The surface covered by the binder is built mostly from β-strands and the loops between them, with exposed tyrosines lying among acidic and basic side chains. It belongs to the subtilin biosynthesis sensor protein SpaK from Butyrivibrio, and the sequence used here may be just one domain of that protein.

Target sequence: MNYKTIDELNNFDFSESVISEVETMNGTFHLWLDNVTILPECSCNRDIRVMRANGFLLSVSNPGIQEFIEEGYKRYNADNVLQESVDDRILAKDEYAAMFKTFPYGTIYSIKKKENTYVFSIDANDRCYEITVSGSGDVEEWDRFLVKE

Starting minibinder, 93 residues: NNEPPKSMRIRMTIFPSGSYELDILEQFGEPPFTPKRIFVFFKSFLQMVNWLIRWFREKGDEEVVRKLRRIRRLGVEEGERELDELFEAIAKR

Here is the predicted structure of the unmutated complex.
């Protein structure tokens, strides 16, 4: 790809990005996204303004999925009387690959890095997911900048 | 958590019976996020819009409240379309 940044995760805004693929391969966590926002602070962003990219690859090196949560929800009637309450569910490791295959066309709420931990908040399958991934670093790759319309 | 959400998305489902469901997702705070997802069921368009007015009024969002009051005066078909547009605008804020 034409552009690459290393350990610059926080110089992108992933909100409303669309997932095209999620895969763990060769000891790397791969997330393919469309509609990623590139902030002016990104080292590859010479235009000193907010830009966008499609065909964006986020890679986390030496990944370890610490927790994968399918978040619960509550259902109410118009009088705010609770009708249904579904608890959070922690996925077992043998569910990860199958769940990742369901994520294409889902959207990102956020991706945040703190120290060596990456937290992905994802809207897919009419549910919210939170994935906590340990890793030794992040790499961002894309082919071209798109102008904000 | 009582702070305003960082983002909000609302999806509306319209059932053949003339009833409605709103799928509301709010995200709060800083990582790790505390997203809250709720579903609310309504028997009519008017019941839903009146509930939304109260909901956004409680949040102090008077601009959305004024838009909802205008939508309430429309017919159901035009009101549904305008409501979808409003929800899309809220998600982009």
């Amino acid at each position: 790809m034409n552009y690459k940044t290393i350990d610059e995760l926080n110089n992108f805004d992933f909100s409303e990005s669309v997932i095209s693929e999620v895969e763990t391969m060769n000891g790397t966590f791969h997330l393919w996204l469309d509609n990623v926002t590139i902030l002016p602070e990104c080292s590859c962003n010479r235009d000193i303004r907010v830009m966008r990219a499609n065909g964006f690859l986020l890679s986390v090196s030496n990944p370890g999925i610490q927790e994968f949560i399918e978040e619960g929800y509550k259902r109410y009637n118009a009088d705010n009387v609770l009708q249904e309450s579904v608890d959070d569910r922690i996925l077992a490791k043998d569910e990860y690959a199958a769940m990742f295959k369901t994520f294409p066309y889902g959207t990102i709420y956020s991706i945040k890095k703190k120290e060596n931990t990456y937290v992905f908040s994802i809207d897919a399958n009419d549910r919210c997911y939170e994935i906590t991934v340990s890793g030794s670093g992040d790499v961002e790759e894309w082919d071209r900048f798109l102008v904000k319309e | 958590n009582n702070e305003p959400p960082k983002s909000m998305r609302i999806r509306m489902t319209i059932f053949p019976s003339g009833s409605y469901e709103l799928d509301i997702l709010e995200q709060f705070g800083e990582p790790p996020f505390t997203p809250k997802r709720i579903f609310v069921f309504f028997k009519s368009f008017l019941q839903m819009v009146n509930w939304l007015i109260r909901w956004f009024r409680e949040k102090g969002d008077e601009e959305v409240v004024r838009k909802l009051r205008r939508i309430r005066r429309l017919g159901v078909e035009e009101g549904e379309r305008e409501l979808d547009e409003l929800f899309e605008a809220i998600a982009k804020r």

Every structure and outcome described here is a computational prediction, and none is a measurement.

At the start, the binder's third strand pairs with the target's backbone at K74, Y76 and A78. Its first two strands reach the target's Y109, D123 and R75, and its first helix lies against the target's A78 and N80. All changes are made to the binder. Each variant is built from, and compared with, the best design so far, called the current lead.

Q: What happens with T13S+P35S?

A: The variant ranks far lower than the starting design and is dropped. The binder's T13, in the first strand, has no lasting target contact beforehand, while P35, in the third, rests against the target's E71. No reliable bound arrangement emerges for the variant, so its contacts cannot explain the result.

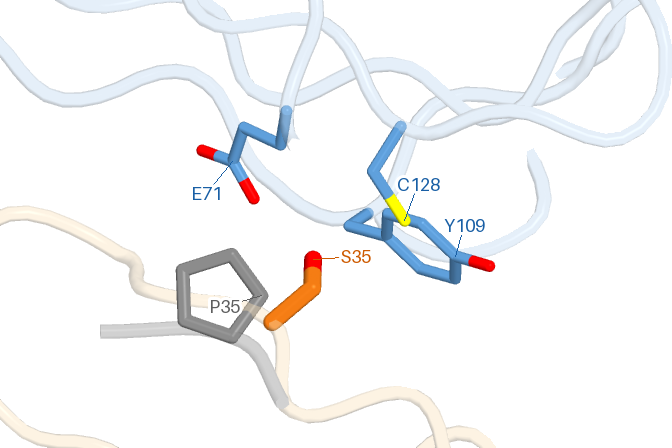
P35S, overlaid on the earlier pose, near the target's E71, Y109 and C128, with the old side chain gray, the new one orange and target residues blue. Here and below, any dashes link polar atoms that lie close in one sampled model; the discussion ignores those that don't recur across predictions.

Q: How does T34D+P35S+L46E compare?

A: Predicted affinity increases, and this becomes the current lead. Serine 35 hydrogen-bonds to the target's E71, using a hydroxyl that proline lacks. Positions 34 (third strand) and 46 (first helix) make no persistent target contact before or after, and the binder's Q27 leaves the target's Y109. The new bond may help, but P35S appears in both variants so far, with opposite outcomes, and cannot be credited alone.

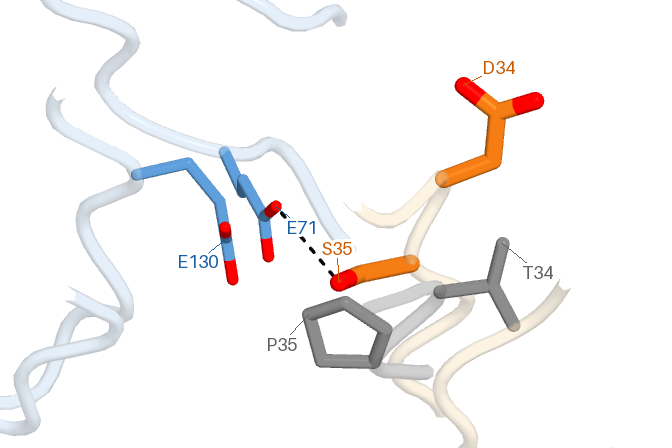
P35S and T34D with the target's E71 and E130.

Q: What does E30Y+V40L do?

A: The calculation strongly disfavors it. Loop position 30 has no stable target contact with either side chain. In the third strand, V40 sits against the target's Y76, whereas leucine only grazes Y76 and N80. The binder's F42 and Q47 also stop packing against the target's A78, although Q47 gains a hydrogen bond to its backbone. Leucine may fit less well than the compact, strand-favoring valine, but neither change is tested separately.

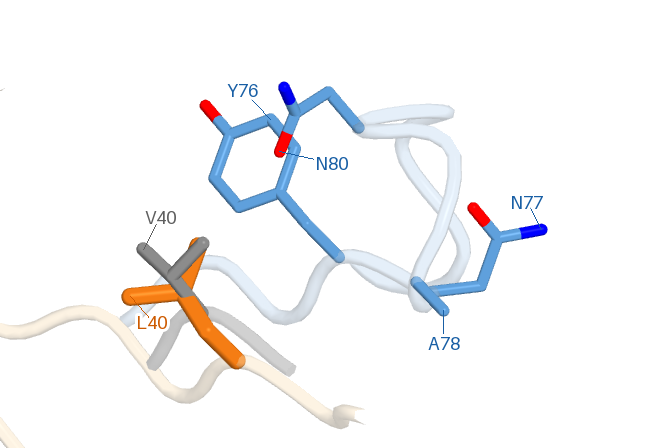
V40L beside the target's Y76, N77, A78 and N80.

Q: What comes of R9V+R37W+Q47Y?

A: It ranks far worse. In the current lead, first-strand R9 lies against the target's Y109, third-strand R37 touches its Y73 and pairs with the K74 backbone, and helical Q47 meets its A78. The variant has no dependable binding geometry. Exchanging flexible polar side chains for a short branched one and bulky rings may spoil the fit, but the blame cannot be apportioned.

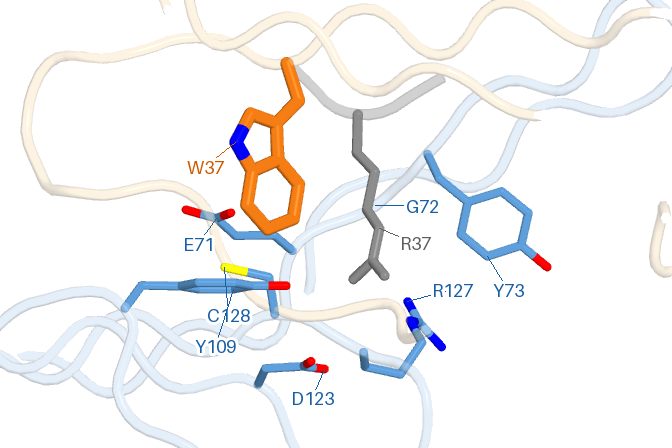
R37W, overlaid on the earlier pose, among target residues including Y73, D123, R127 and C128.

Q: Does F41H on its own make a difference?

A: The ranking is essentially unchanged, and the current lead stays. Third-strand position 41 hydrogen-bonds to the target's Y76 and A78 through its backbone, which histidine does just as phenylalanine did. Elsewhere, the binder's R9 gains a salt bridge to the target's E16, and its F33 reaches S121 and E130, without evident benefit.

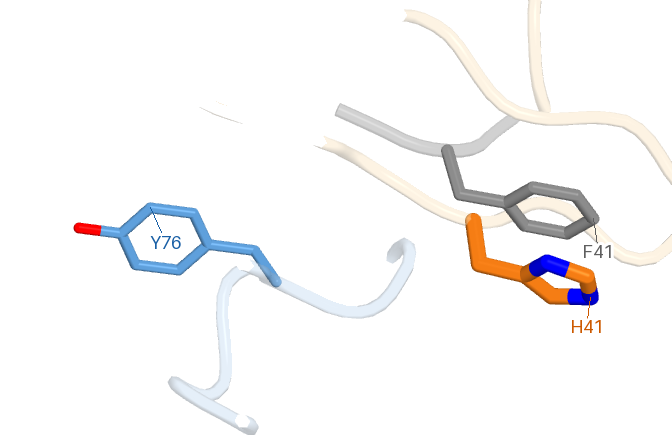
F41H next to the target's Y76.

Q: And M8R+F41H together?

A: This pair ranks higher and is carried forward. H41 keeps the same backbone bonds to the target's Y76 and A78. Because F41H alone is neutral, the gain probably comes from M8R or from the combination. Yet first-strand position 8 holds no steady contact with the target as either residue, so the contacts leave the improvement unexplained.

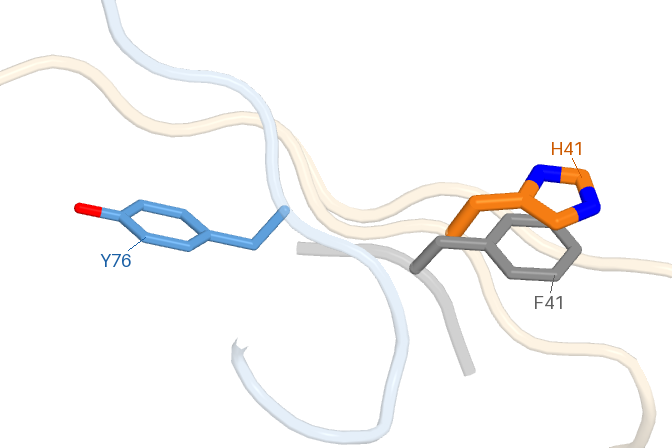
F41H and the target's Y76.

Q: What is the effect of R11Q+E21S+Q47F?

A: Predicted affinity decreases sharply. The current lead has salt bridges from first-strand R11 to the target's D123 and from second-strand E21 to its R75. The variant removes both binder charges and puts a large ring at position 47, where glutamine meets the target's A78. It yields no trustworthy pose. Lost charge pairing and crowding are both plausible causes.

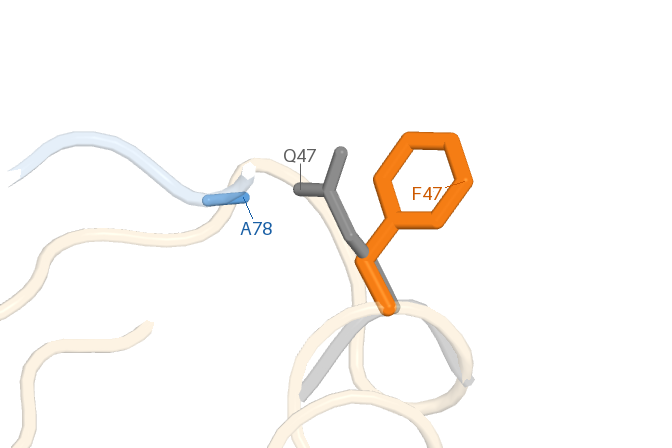
Q47F, overlaid on the earlier pose, with the target's A78.

Q: How does the single change R37P fare?

A: It is heavily disfavored by the calculation. The binder's R37 lies along the target's Y73 and R127 and forms a backbone hydrogen bond with K74. With proline there, the complex cannot be placed with confidence. Proline has no amide hydrogen and fits poorly in a regular strand, so it probably disrupts the pairing as well as removing arginine's long side chain.

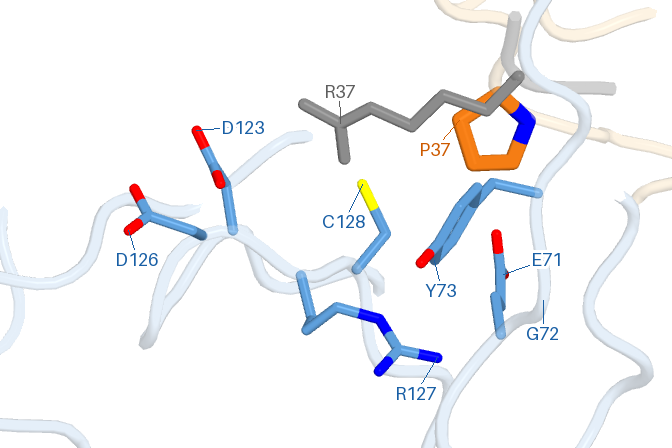
R37P amid target residues including Y73, D123, R127 and C128.

Q: Where does R8M+W55F land?

A: It ranks lower and is set aside. The restored methionine only brushes the target's Y109, and position 55, in the first helix, makes no regular target contact with either ring. The result agrees with arginine being useful at position 8, but shrinking the tryptophan could also matter, perhaps within the binder's own fold.

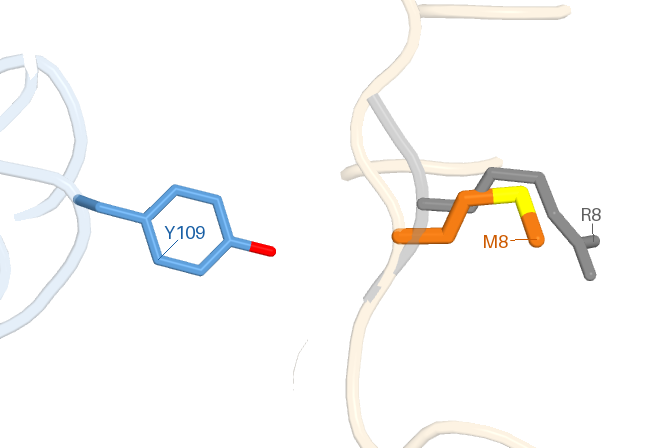
R8M near the target's Y109.

Q: What follows from L25K?

A: Predicted affinity increases substantially, making this the current lead. In the second strand, L25 packs against the target's Y109. Lysine keeps that contact, also lies against C128 and forms a salt bridge with E71. It seems to suit the site because its hydrocarbon stem can stand in for leucine while its charged tip reaches the acid.

Other contacts shift too. The binder's S7 now touches and hydrogen-bonds to the target's Y109, and R9 replaces R11 as the partner of the target's D123. Binder prolines 31 and 32 lose their packing against the target's K112 and V119, respectively.

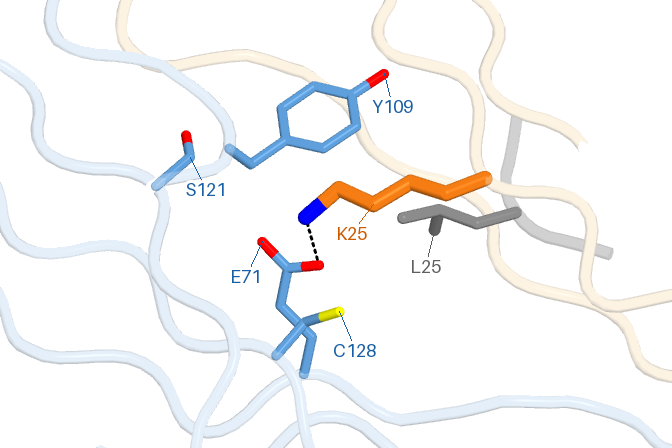
L25K with the target's E71, Y109, S121 and C128.

Q: What about P32K?

A: This variant ranks much worse. The loop proline makes only glancing contact with the target's V119, E130 and T132. Lysine forms a salt bridge with the target's E67, and the binder's R11 regains the target's D123, but S7 loses its packing against the target's Y109. Proline's rigidity may shape the loop in a way that the added charge pairs cannot make up for.

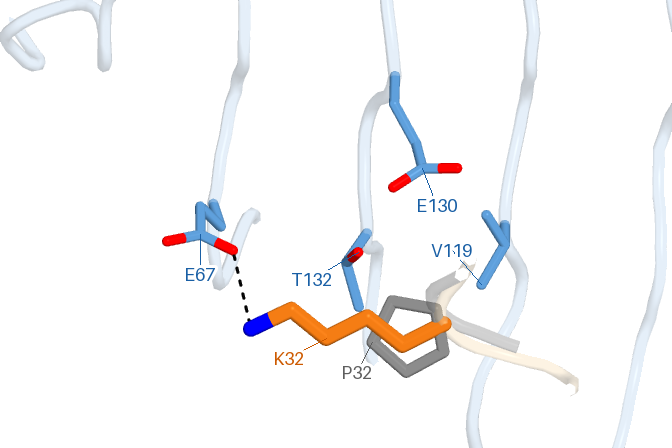
P32K with the target's E67, V119, E130 and T132.

Q: How does the charge reversal E30R turn out?

A: Predicted affinity decreases. The binder's E30 lies at the fringe of the interface, just reaching the target's K114. Arginine brings a positive charge close to that lysine, and repulsion is the likely cost. The salt bridge from the binder's R11 to the target's D123 returns here too, without rescuing the variant.

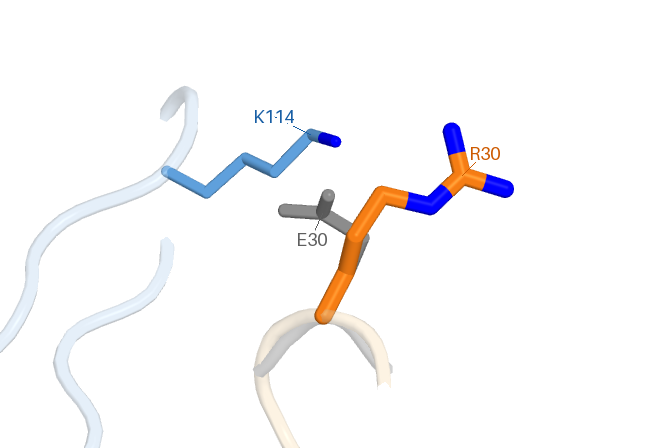
E30R beside the target's K114.

Q: What results from Q27Y+F39K?

A: The ranking falls a long way. At second-strand position 27, tyrosine still lies against the target's Y109 but lacks glutamine's hydrogen bond to S121. At third-strand position 39, lysine keeps phenylalanine's backbone pairing and its packing with the target's Y73 and R75, but places a like charge beside R75. The binder's K25 also loses the target's Y109, and its F33 loses K112 and E130. Either change could be responsible.

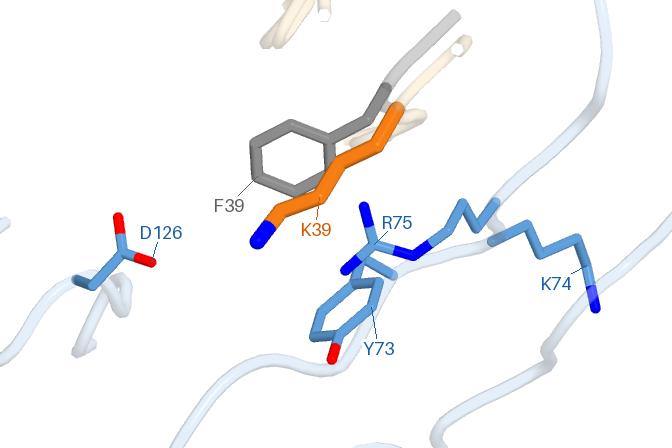
F39K with the target's Y73, K74, R75 and D126.

Q: How is K25Y+E30Q+F39E judged?

A: The calculation disfavors it by a wide margin. Tyrosine 25 keeps the packing against the target's Y109 and C128 but trades the salt bridge with E71 for a hydrogen bond. Glutamine 30 hydrogen-bonds to the target's K114. Glutamate 39 retains the backbone pairing and touches the target's R75, but no longer covers Y73. The binder's E21 and R9 lose their salt bridges to the target's R75 and D123, although R11 takes up the latter. The new polar contacts apparently fail to offset these losses.

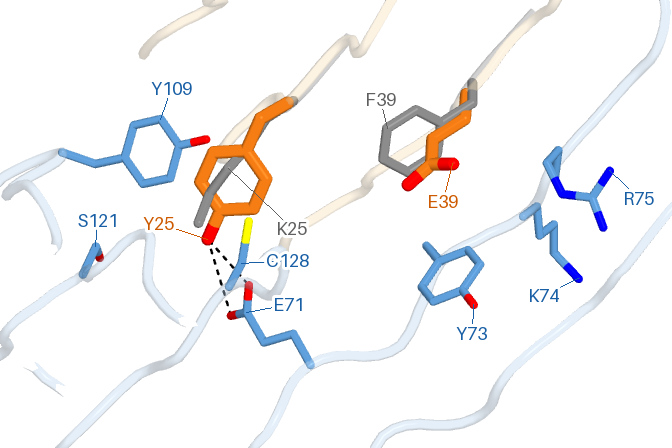
F39E and K25Y among target residues including E71, Y73, R75 and Y109.

Q: What does S7I+F39D bring?

A: It ranks far below the current lead. Isoleucine lacks the hydroxyl of first-strand S7 and loses contact with the target's Y109. Aspartate 39 forms a salt bridge with the target's R75 and keeps the backbone bond to Y76, but gives up both the Y73 packing and the backbone bond to K74. The binder adopts a different pose, so the new bridge belongs to a rearranged interface, and neither change can be singled out.

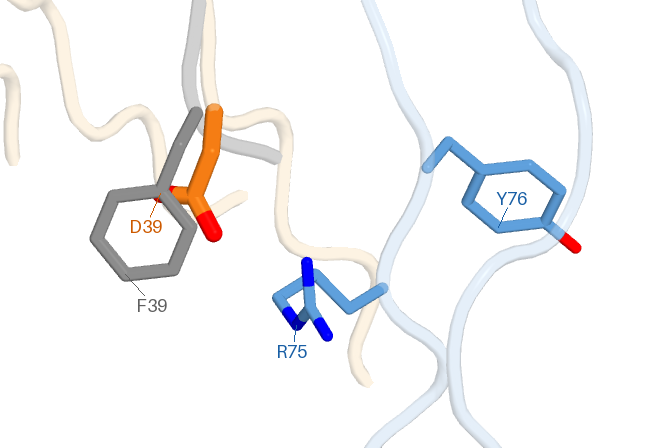
F39D with the target's R75 and Y76, the old binder laid onto the new pose.

Q: What is the outcome of E30R+F39L+Q47E?

A: The variant ranks worse and is not kept. Arginine 30 again approaches the target's K114, and the binder's R37 comes near the like-charged target R127. Leucine 39 preserves the backbone pairing and the packing with the target's Y73 and R75, while glutamate 47 still meets its A78. Since E30R alone gives a similar decline, the other changes may be roughly tolerated, though neither is tested by itself.

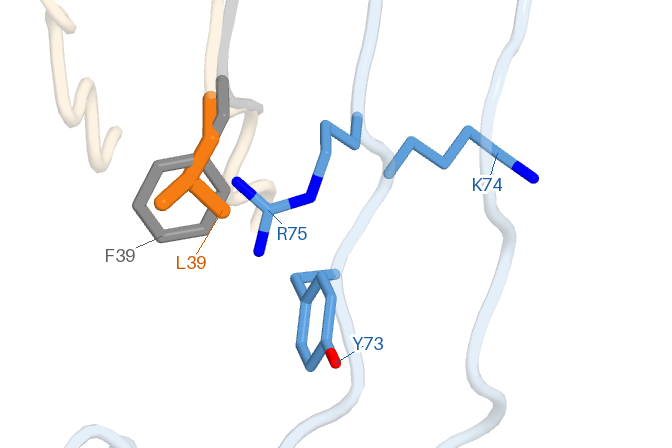
F39L with the target's Y73, K74 and R75.

The best design overall is the L25K variant, which carries M8R+L25K+T34D+P35S+F41H+L46E. It ranks far higher than the starting design, and its interface is predicted with confidence.

Final sequence: NNEPPKSRRIRMTIFPSGSYELDIKEQFGEPPFDSKRIFVHFKSFEQMVNWLIRWFREKGDEEVVRKLRRIRRLGVEEGERELDELFEAIAKR

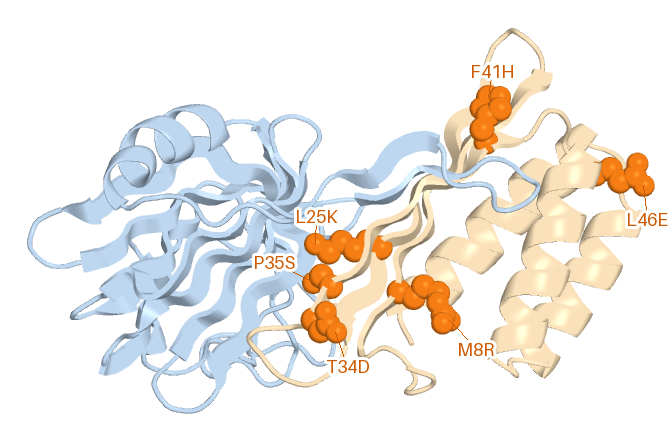
The whole final complex, with the target pale blue, the binder pale orange and side chains that differ from the start as orange spheres.

The predictions favor a binder whose third strand pairs, through positions 37, 39 and 41, with the target's backbone at K74, Y76 and A78. Position 41 accepts phenylalanine or histidine. Position 39 appears to want a hydrophobic side chain across the target's Y73 and R75, as every variant with a charge there ranks far lower, though always alongside other changes. The best design also keeps arginine at 37, valine at 40 against the target's Y76, and F42, Q47 and W51 around its A78.

The clearest predicted gain comes from lysine at binder position 25, which packs against the target's Y109 and C128 while pairing with E71. Around it, the binder's S7, R9 and Q27 also meet Y109, and its R9, R11 and E21 complement the target's D123, E16 and R75.

The calculations argue against proline at binder position 37, replacing the loop proline at 32 with lysine, and a positive charge at 30 near the target's K114. More tentatively, they disfavor aromatic rings at 47. An added salt bridge seems most useful when the existing packing and strand pairing survive with it.